Student: The target is a DUF3000 domain-containing protein from Propionibacteriaceae, possibly just one domain of it: MTERVLVCVPVDTDQARQIARGHRIDDPLQAFTAGPLLYETFGLQPSDDEEAEYATLLLAGLWGLIHHGQRLVLTAMVDPQTLSPGEETPNGGVTLAGLGAGSVEAWFSDDDQAPIEAVCAAVGGLELDEAWELPEVAALHADHDLAWHSVTELPEE

The starting design is a 65-residue minibinder: SAVEELKEEIRRKLEEGMSVEEVAEEVPEEARISLFEKFGRGRIIVVGSVDGKKLIVSVDPEKRR

The predicted pose of the binder on its target:
């Protein structure tokens, strides 16, 4: 395989711990990639790779906030054959058939200044597109950047 | 499209030296969006939605006047 695809994988704490310990997550995962439909959704040109990747990260983070109660996103370079159609396709959503620790390159998370509990309450039960429109989410994105971390910093405990 | 035209207008204003706050005040109220600089890339990014359509725009700070 000479080509790899960047995916953003919103995970929970247990999944992150498995990766930190060098284990593979064998179950299918919700993931996000900067595919053609994401470009269409955001009105992006082919040269807008950085915008596409950042939008992908924010959407993955928001999905994790809705479903896991936190923004914890792994970034990985994966074989495209491990990706299949899934939910959130206009938002770059795909199904990832498991995730090996060796594929993970970095992770993104909130610091303890972000009002995650309040935003979680606001987005609870919403679809991703609905949550994207909320003022609380806009404020979260504006005021609290996700912090980049190397994979070696991922807590094993 | 209208989204593409708005994105280009936002990009141009930022490149002309308007502050992020000034640009946000000129964007239609239903389109108010978060503006922030992403660490490690040095770009100013505008993200949000207008009329139910998502948008994201970035500006190279070296192009600002």
């Amino acid at each position: 395989m000479t080509e790899r695809v960047l995916v953003c994988v919103p995970v929970d704490t247990d999944q992150a711990r498995q990766i930190a310990r060098g284990h593979r997550i064998d179950d299918p995962l919700q993931a996000f990639t900067a595919g053609p439909l994401l470009y269409e959704t955001f009105g992006l040109q082919p040269s807008d790779d950085e915008e596409a990747e950042y939008a992908t990260l924010l959407l993955a983070g928001l999905w994790g906030l809705i479903h896991h109660g936190q923004r914890l996103v792994l970034t990985a370079m994966v074989d495209p054959q491990t990706l299949s159609p899934g939910e959130e396709t206009p938002n770059g959503g795909v199904t990832l058939a498991g995730l090996g620790a060796g594929s993970v390159e970095a992770w993104f998370s909130d610091d303890d200044q972000a009002p995650i509990e309040a935003v979680c309450a606001a987005v609870g039960g919403l679809e991703l597109d609905e949550a994207w429109e909320l003022p609380e989410v806009a404020a979260l994105h504006a005021d609290h950047d996700l912090a980049w971390h190397s994979v070696t910093e991922l807590p094993e405990e | 499209s209208a989204v593409e035209e708005l994105k280009e207008e936002i990009r141009r204003k930022l490149e002309e030296g308007m502050s992020v706050e000034e640009v946000a005040e000129e964007v239609p109220e239903e389109a108010r969006i978060s503006l922030f600089e992403k660490f490690g890339r040095g770009r100013i990014i505008v993200v949000g939605s207008v009329d139910g359509k998502k948008l994201i725009v970035s500006v190279d700070p070296e192009k600002r006047r």

What is the site like?

Tutor: It is mostly helical, with aromatic and aliphatic side chains among acidic ones. All structures and outcomes here are computed, not measured. Each mutant alters the binder and is compared with the working design, the best so far.

Student: Does p.Lys54His, in a loop, compromise recognition of the target?

Tutor: Yes, severely, the predictions say. Lys54 lies against the target's Thr41, Phe42 and Trp132, hydrogen-bonds to Asn91 and forms a salt bridge with Asp129. Histidine, shorter and mostly neutral, yields no reliable pose.

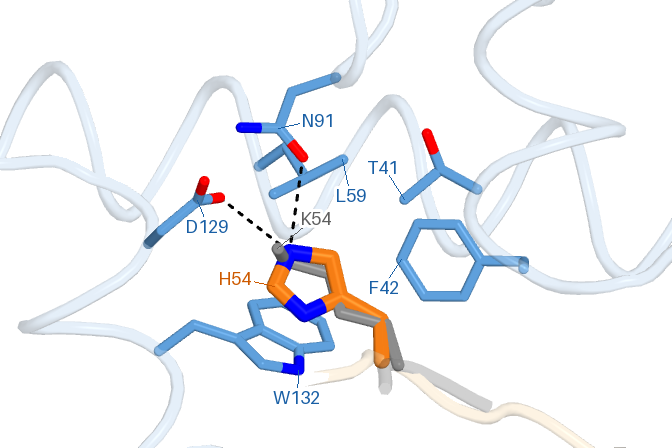
The p.Lys54His change near target Phe42, Asp129 and Trp132, with the old side chain gray, the new orange and target residues blue. Only one of the repeated predictions is pictured each time, with dashes for its possible hydrogen bonds; the discussion ignores those that don't recur across predictions.

Student: Does p.Lys54Gln hurt or help?

Tutor: It is predicted to hurt badly, leaving the binder without a trustworthy placement. Glutamine can hydrogen-bond, but has no charge to offer the target's Asp129.

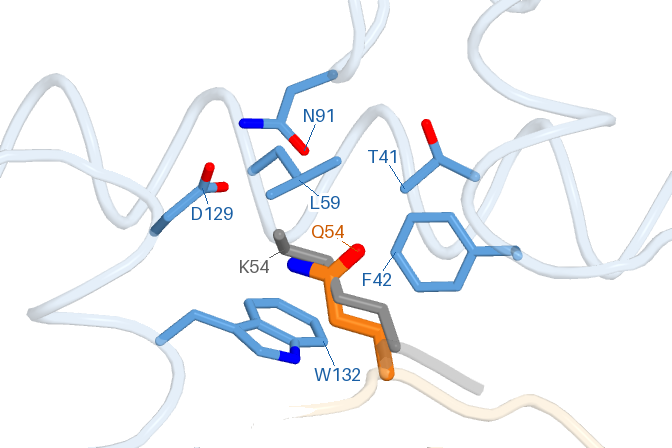
The p.Lys54Gln change near target Asn91 and Asp129.

Student: Is p.Ser58Leu, on the third strand, favourable?

Tutor: It looks neutral in the model, so serine stays. Ser58 hydrogen-bonds to the target's Glu51. Leucine rests against Glu50 and Glu51 and bonds to the latter through its backbone, perhaps an even trade.

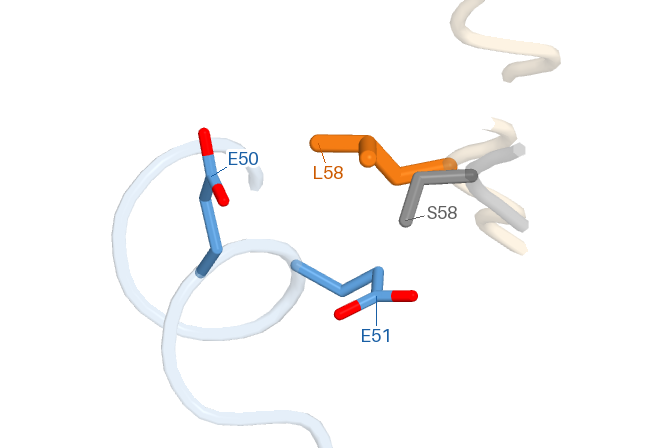
The p.Ser58Leu change near target Glu50 and Glu51.

Student: What happens to binding with p.Lys54Leu?

Tutor: It likely drops steeply, and no convincing complex emerges. Leucine could suit the target's Phe42 and Trp132, but offers Asn91 and Asp129 nothing. I infer that the position needs both lysine's long hydrocarbon stem and its charged tip.

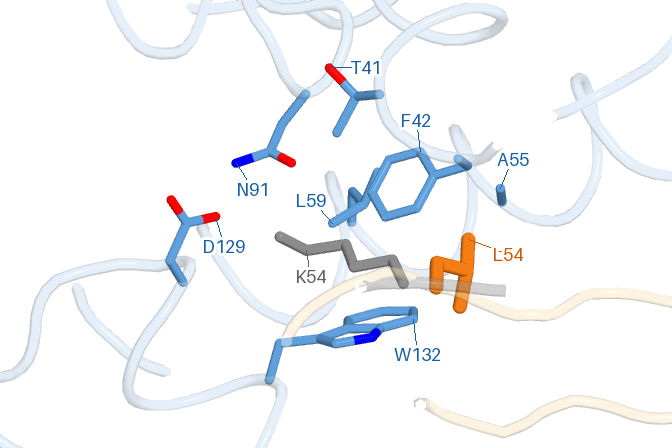
The p.Lys54Leu change near target Phe42, Asp129 and Trp132.

Student: Does the loop change p.Arg32Glu strengthen binding?

Tutor: Yes, stronger binding is predicted, and this becomes the working design. Arg32 has no stable contact, while glutamate grazes the target's Glu133 and Pro135. Binder Ser34 gains contact with target Ala138, and binder Ser49 loses its hydrogen bond to Glu133. An acid beside an acid is no obvious advantage, so the reason is unclear.

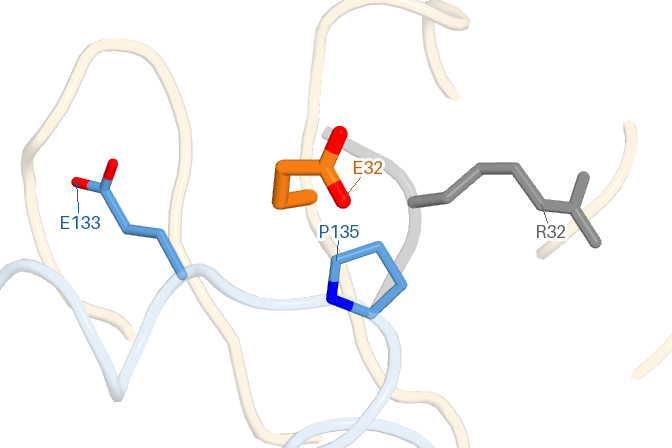
The p.Arg32Glu change near target Glu133 and Pro135, with the old binder laid onto the new pose.

Student: Does p.Arg64Lys, near the C-terminus, compromise recognition?

Tutor: No, predicted recognition improves, and the change is kept. Neither residue holds onto the target. Binder Glu32 settles against target Pro135, while binder Ser34 loses its contact with Ala138 and Ser58 its hydrogen bond to Glu51. These shifts don't account for the gain.

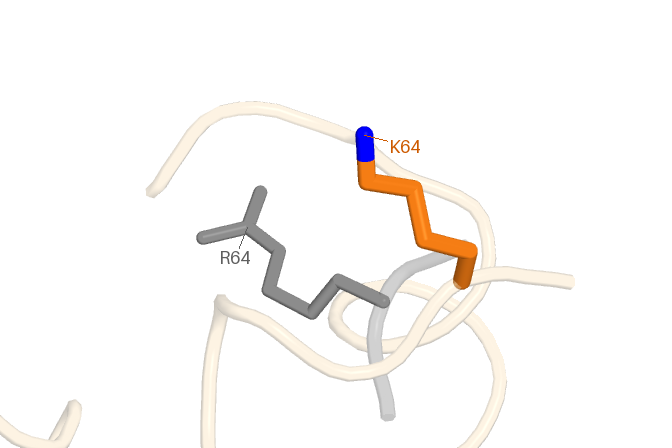
The p.Arg64Lys change, with no target residue near enough to draw.

Student: Does the loop change p.Ser49Thr hurt or help?

Tutor: It hurts computed binding. Serine only brushes the target's Trp132 and Glu133, whereas threonine hydrogen-bonds to the first and leans on the second. Binder Ser58 also regains its bond to Glu51. But binder Glu32 and Ser34 lose contact with target Pro135 and Ala142, respectively, so local gains may cost fit elsewhere.

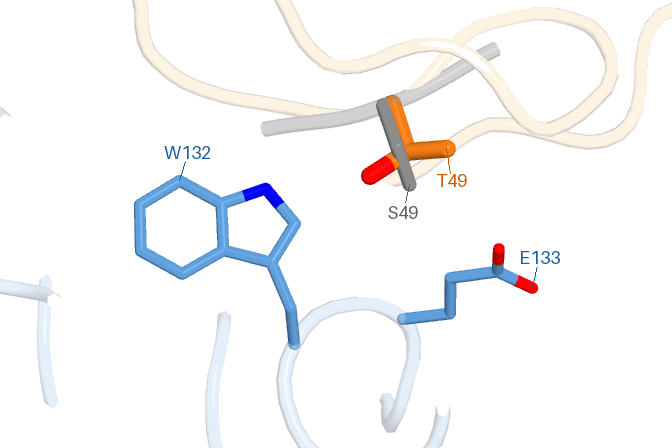
The p.Ser49Thr change near target Trp132 and Glu133.

Student: Are p.Lys7Met, p.Ile33Phe and p.Gly48Glu favourable together?

Tutor: No, they are predicted to be very unfavourable, with no dependable pose. Lys7, in the first helix, hydrogen-bonds to the backbone of target Phe42 and Gly43, which methionine's side chain cannot do. Ile33 skims target Ala138, and Gly48's backbone bonds to target Trp132. Bulk at either could interfere, but no change can be singled out.

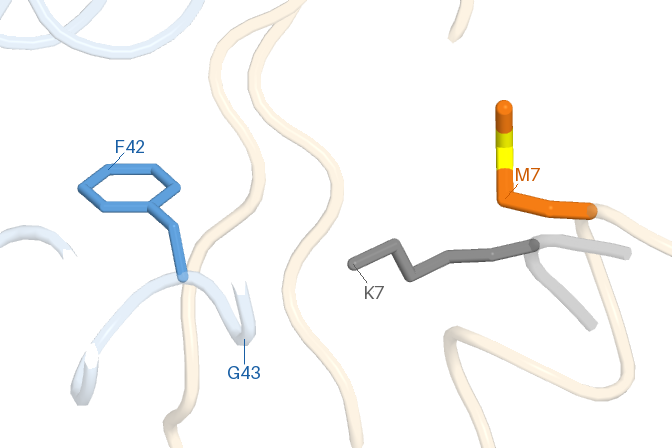
The p.Lys7Met change near target Phe42 and Gly43, with the mutant laid onto the earlier pose.

Student: What happens with p.Lys7Glu, p.Lys54Glu and p.Leu55Ser?

Tutor: Binding likely plummets, and the pose becomes uncertain. Lys7's hydrogen-bond donor goes, as does Leu55's faint contact with target Phe42. Glu54 would face the like-charged target Asp129, a plausible but unisolated cause.

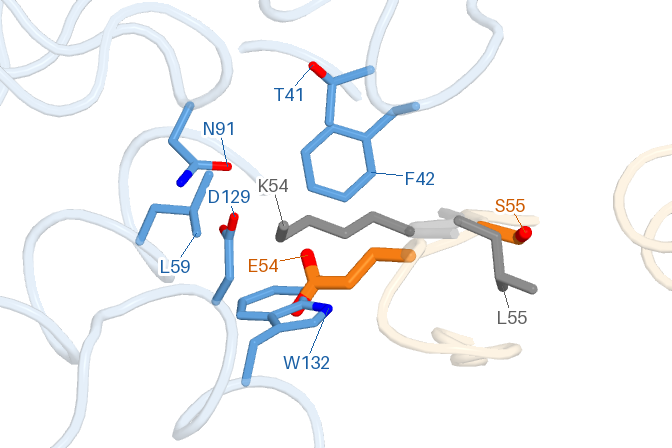
The p.Lys54Glu and p.Leu55Ser changes near target Phe42 and Asp129, with the mutant laid onto the earlier pose.

Student: Does p.Gly52Tyr give stronger binding?

Tutor: No, modelled binding is far weaker, with no credible placement. Gly52 sits in a loop, just reaching the target's Glu133. A large ring may not fit, or the loop may need glycine's flexibility.

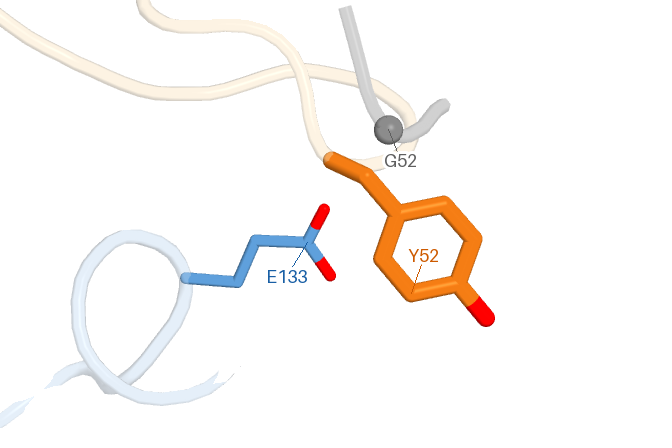
The p.Gly52Tyr change near target Glu133, with the mutant laid onto the earlier pose.

Student: Do p.Ser34Thr, p.Gly48Ala and p.Lys54Arg together compromise recognition?

Tutor: Yes, heavily, in a prediction that finds no settled pose. Ser34 hydrogen-bonds to the backbone of target Ala138 and touches Ala142. Threonine there and alanine at Gly48 each add a methyl, while arginine keeps Lys54's charge in a broader tip. Any could crowd the interface.

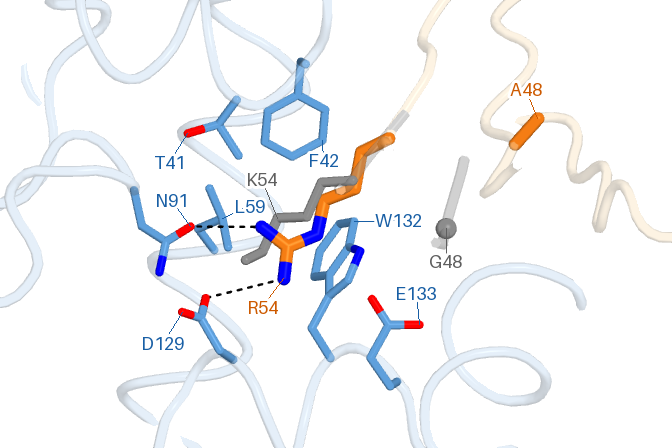
The p.Lys54Arg and p.Gly48Ala changes near target Asp129, Trp132 and Glu133.

Student: Does p.Phe36Glu, on the first strand, hurt or help?

Tutor: It is expected to hurt greatly, and the complex is no longer well defined. Phe36 nestles against the target's Tyr54, His141 and Ala142. Burying a charge there, near target Asp145, is probably costly.

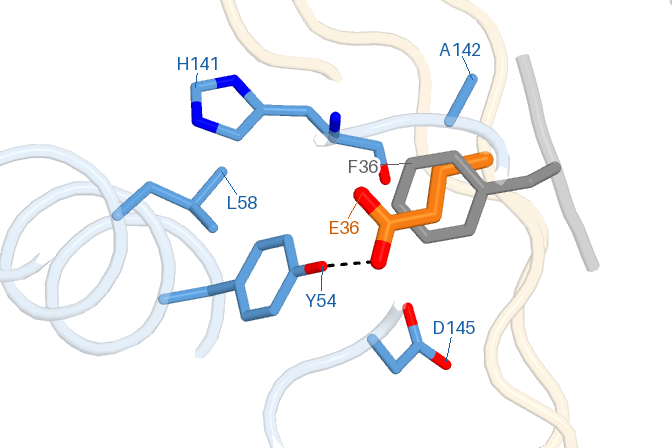
The p.Phe36Glu change near target Tyr54, His141, Ala142 and Asp145.

Student: Is p.Phe36Ile favourable?

Tutor: Yes, it is predicted to be, and it joins the working design. Isoleucine keeps the target's Tyr54 and His141 and exchanges Ala142 for Asp145. Binder Ser34 now meets His141, though Lys7 loses its bond to target Gly43. The position seems to want a nonpolar side chain without needing a ring.

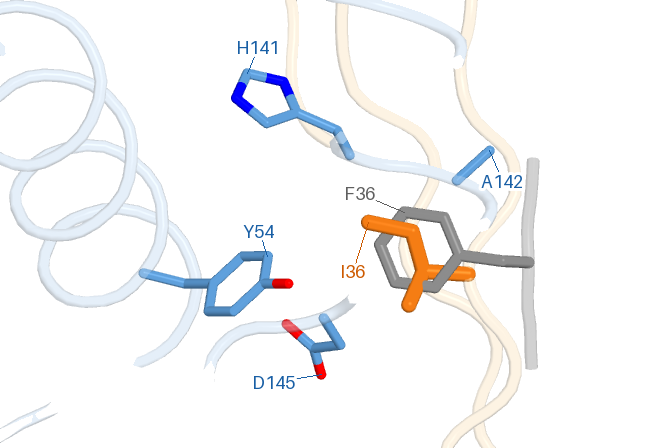
The p.Phe36Ile change near target Tyr54, His141, Ala142 and Asp145.

Student: What happens with p.Glu32Asp, p.Gly52Ser and p.Lys54Arg?

Tutor: Binding likely falls sharply, with no reliable arrangement. Aspartate may fall short of target Pro135, serine may constrain the loop near Glu133, and arginine may fit poorly by Asp129. Arginine again comes with other changes, so its own effect is unknown.

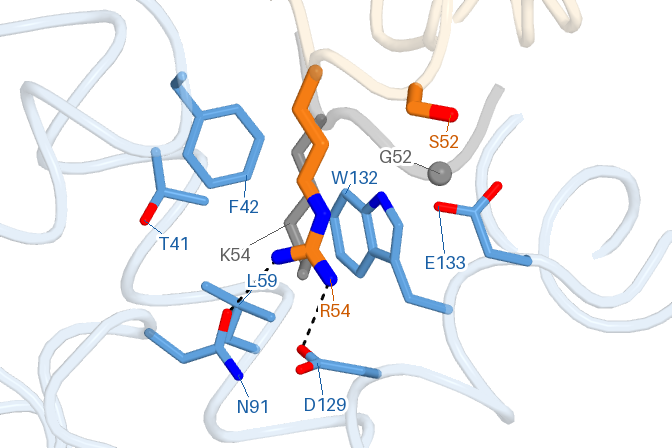
The p.Lys54Arg and p.Gly52Ser changes near target Asp129, Trp132 and Glu133.

Student: Does p.Val47Ile, on the second strand, strengthen binding?

Tutor: No, computed binding about matches the working design's, so valine stays. Both touch the target's Leu58 and Trp132, and isoleucine also reaches Ala55. This hydrophobic patch apparently accepts the extra carbon without rewarding it.

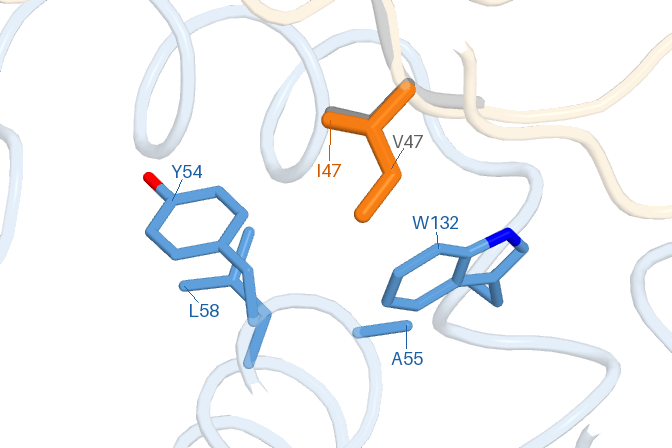
The p.Val47Ile change near target Ala55, Leu58 and Trp132.

Student: Do p.Val47Leu, p.Gly48Gln and p.Ser49Thr compromise recognition?

Tutor: Yes, predicted recognition suffers greatly, and no clear pose remains. All enlarge residues beside the target's Trp132. Threonine already hurts alone, though less, so leucine's different branching or the loss of glycine may add to the damage.

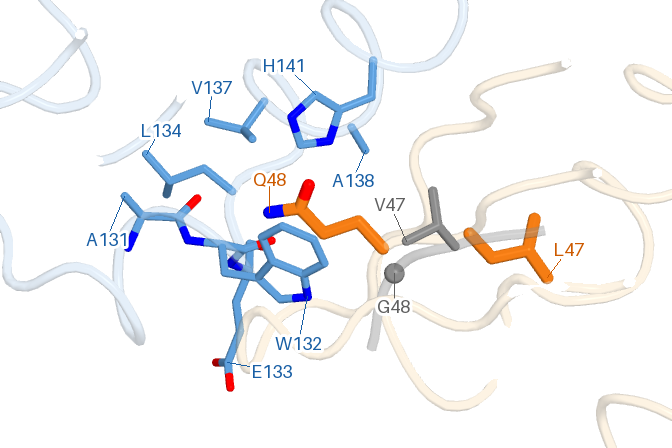
The p.Val47Leu and p.Gly48Gln changes near target Trp132 and Glu133, with the mutant laid onto the earlier pose.

Student: Do p.Lys38Gln, p.Ile45Val and p.Pro61Leu hurt or help?

Tutor: They help predicted binding, and all are carried forward. Lys38 touches the target's Tyr54 and forms a salt bridge with Asp145; glutamine just hydrogen-bonds to Asp145. Valine retains isoleucine's contact with Tyr54, and neither residue at 61 engages the target steadily. Binder Ser58 recovers its bond to target Glu51. The credit cannot be divided.

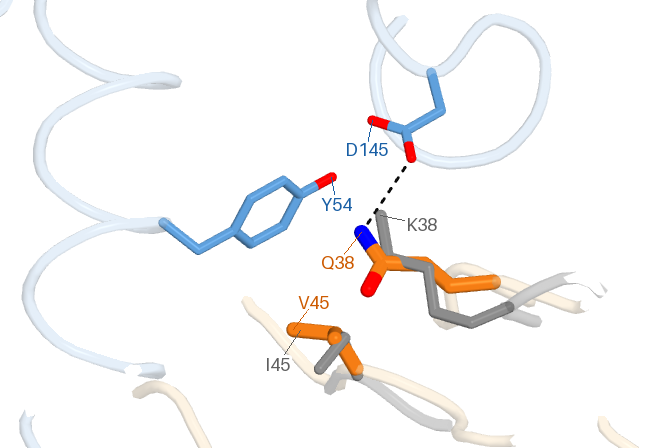
The p.Lys38Gln and p.Ile45Val changes near target Tyr54 and Asp145.

Student: Is p.Arg43Ala, on the second strand, favourable?

Tutor: No, the model finds it highly unfavourable. Arginine's salt bridge with the target's Glu50 disappears, and alanine makes no lasting contact. Binder Glu32 also leaves target Ala138. Lys7 bonds to target Phe42 and Gly43 again and Gln38 meets Tyr54, but these apparently cannot replace the charge pair.

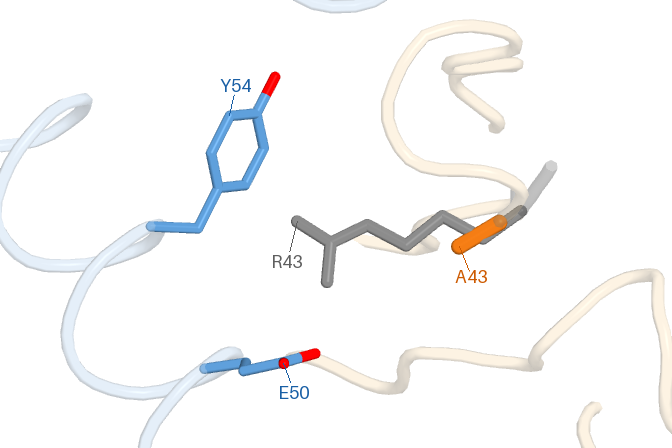
The p.Arg43Ala change near target Glu50 and Tyr54.

Student: What happens with p.Ser34Thr alone?

Tutor: Binding likely goes down a long way. Threonine keeps the hydrogen bond to target Ala138's backbone, but its packing shifts from His141 to Ala138. Although Lys7 regains its backbone bonds, binder Glu32 loses target Pro135 and Ala138, and Ile36 loses Asp145. The added methyl may nudge this strand away.

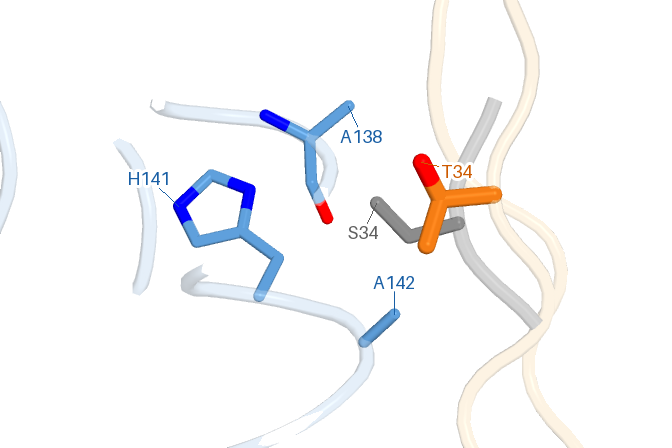
The p.Ser34Thr change near target Ala138, His141 and Ala142.

Student: Which design is best overall?

Tutor: The one carrying p.Arg32Glu, p.Phe36Ile, p.Lys38Gln, p.Ile45Val, p.Pro61Leu and p.Arg64Lys. Its interface is confidently modelled, and it is predicted to bind far better than the start: SAVEELKEEIRRKLEEGMSVEEVAEEVPEEAEISLIEQFGRGRIVVVGSVDGKKLIVSVDLEKKR

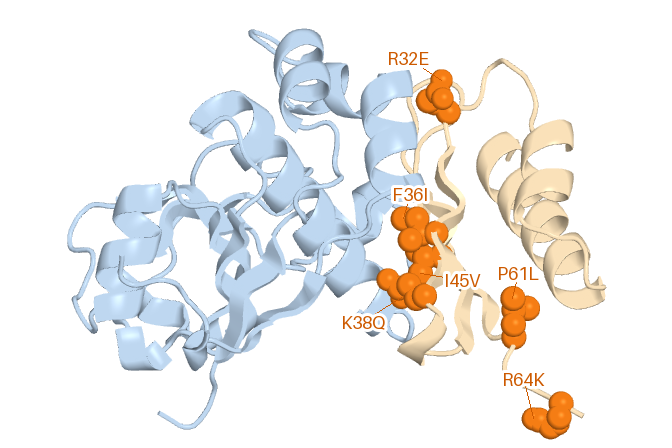
The final complex, with the target pale blue, the binder pale orange and side chains that differ from the start as orange spheres.

Student: What does this target want from a binder?

Tutor: The predictions favor nonpolar strand residues flanked by well-placed charges. Binder Ile36, Val45, Val47 and Ile56 cover the surface around the target's Phe42, Tyr54, Leu58, Trp132 and His141. Lys54 reaches past aromatic rings to target Asp129 and Asn91, and Arg43 pairs with target Glu50. Small Ser34 and Gly48 hydrogen-bond to target Ala138 and Trp132, while Glu32 rests on Pro135 and Gln38 bonds to Asp145. Binder positions 47 and 58 allow some latitude.

The predictions argue against replacing Lys54, removing Arg43, putting an acid at 36, or enlarging Ser34, Ser49 or Gly52. Gly48 is probably best kept too, though it is only ever changed alongside other residues.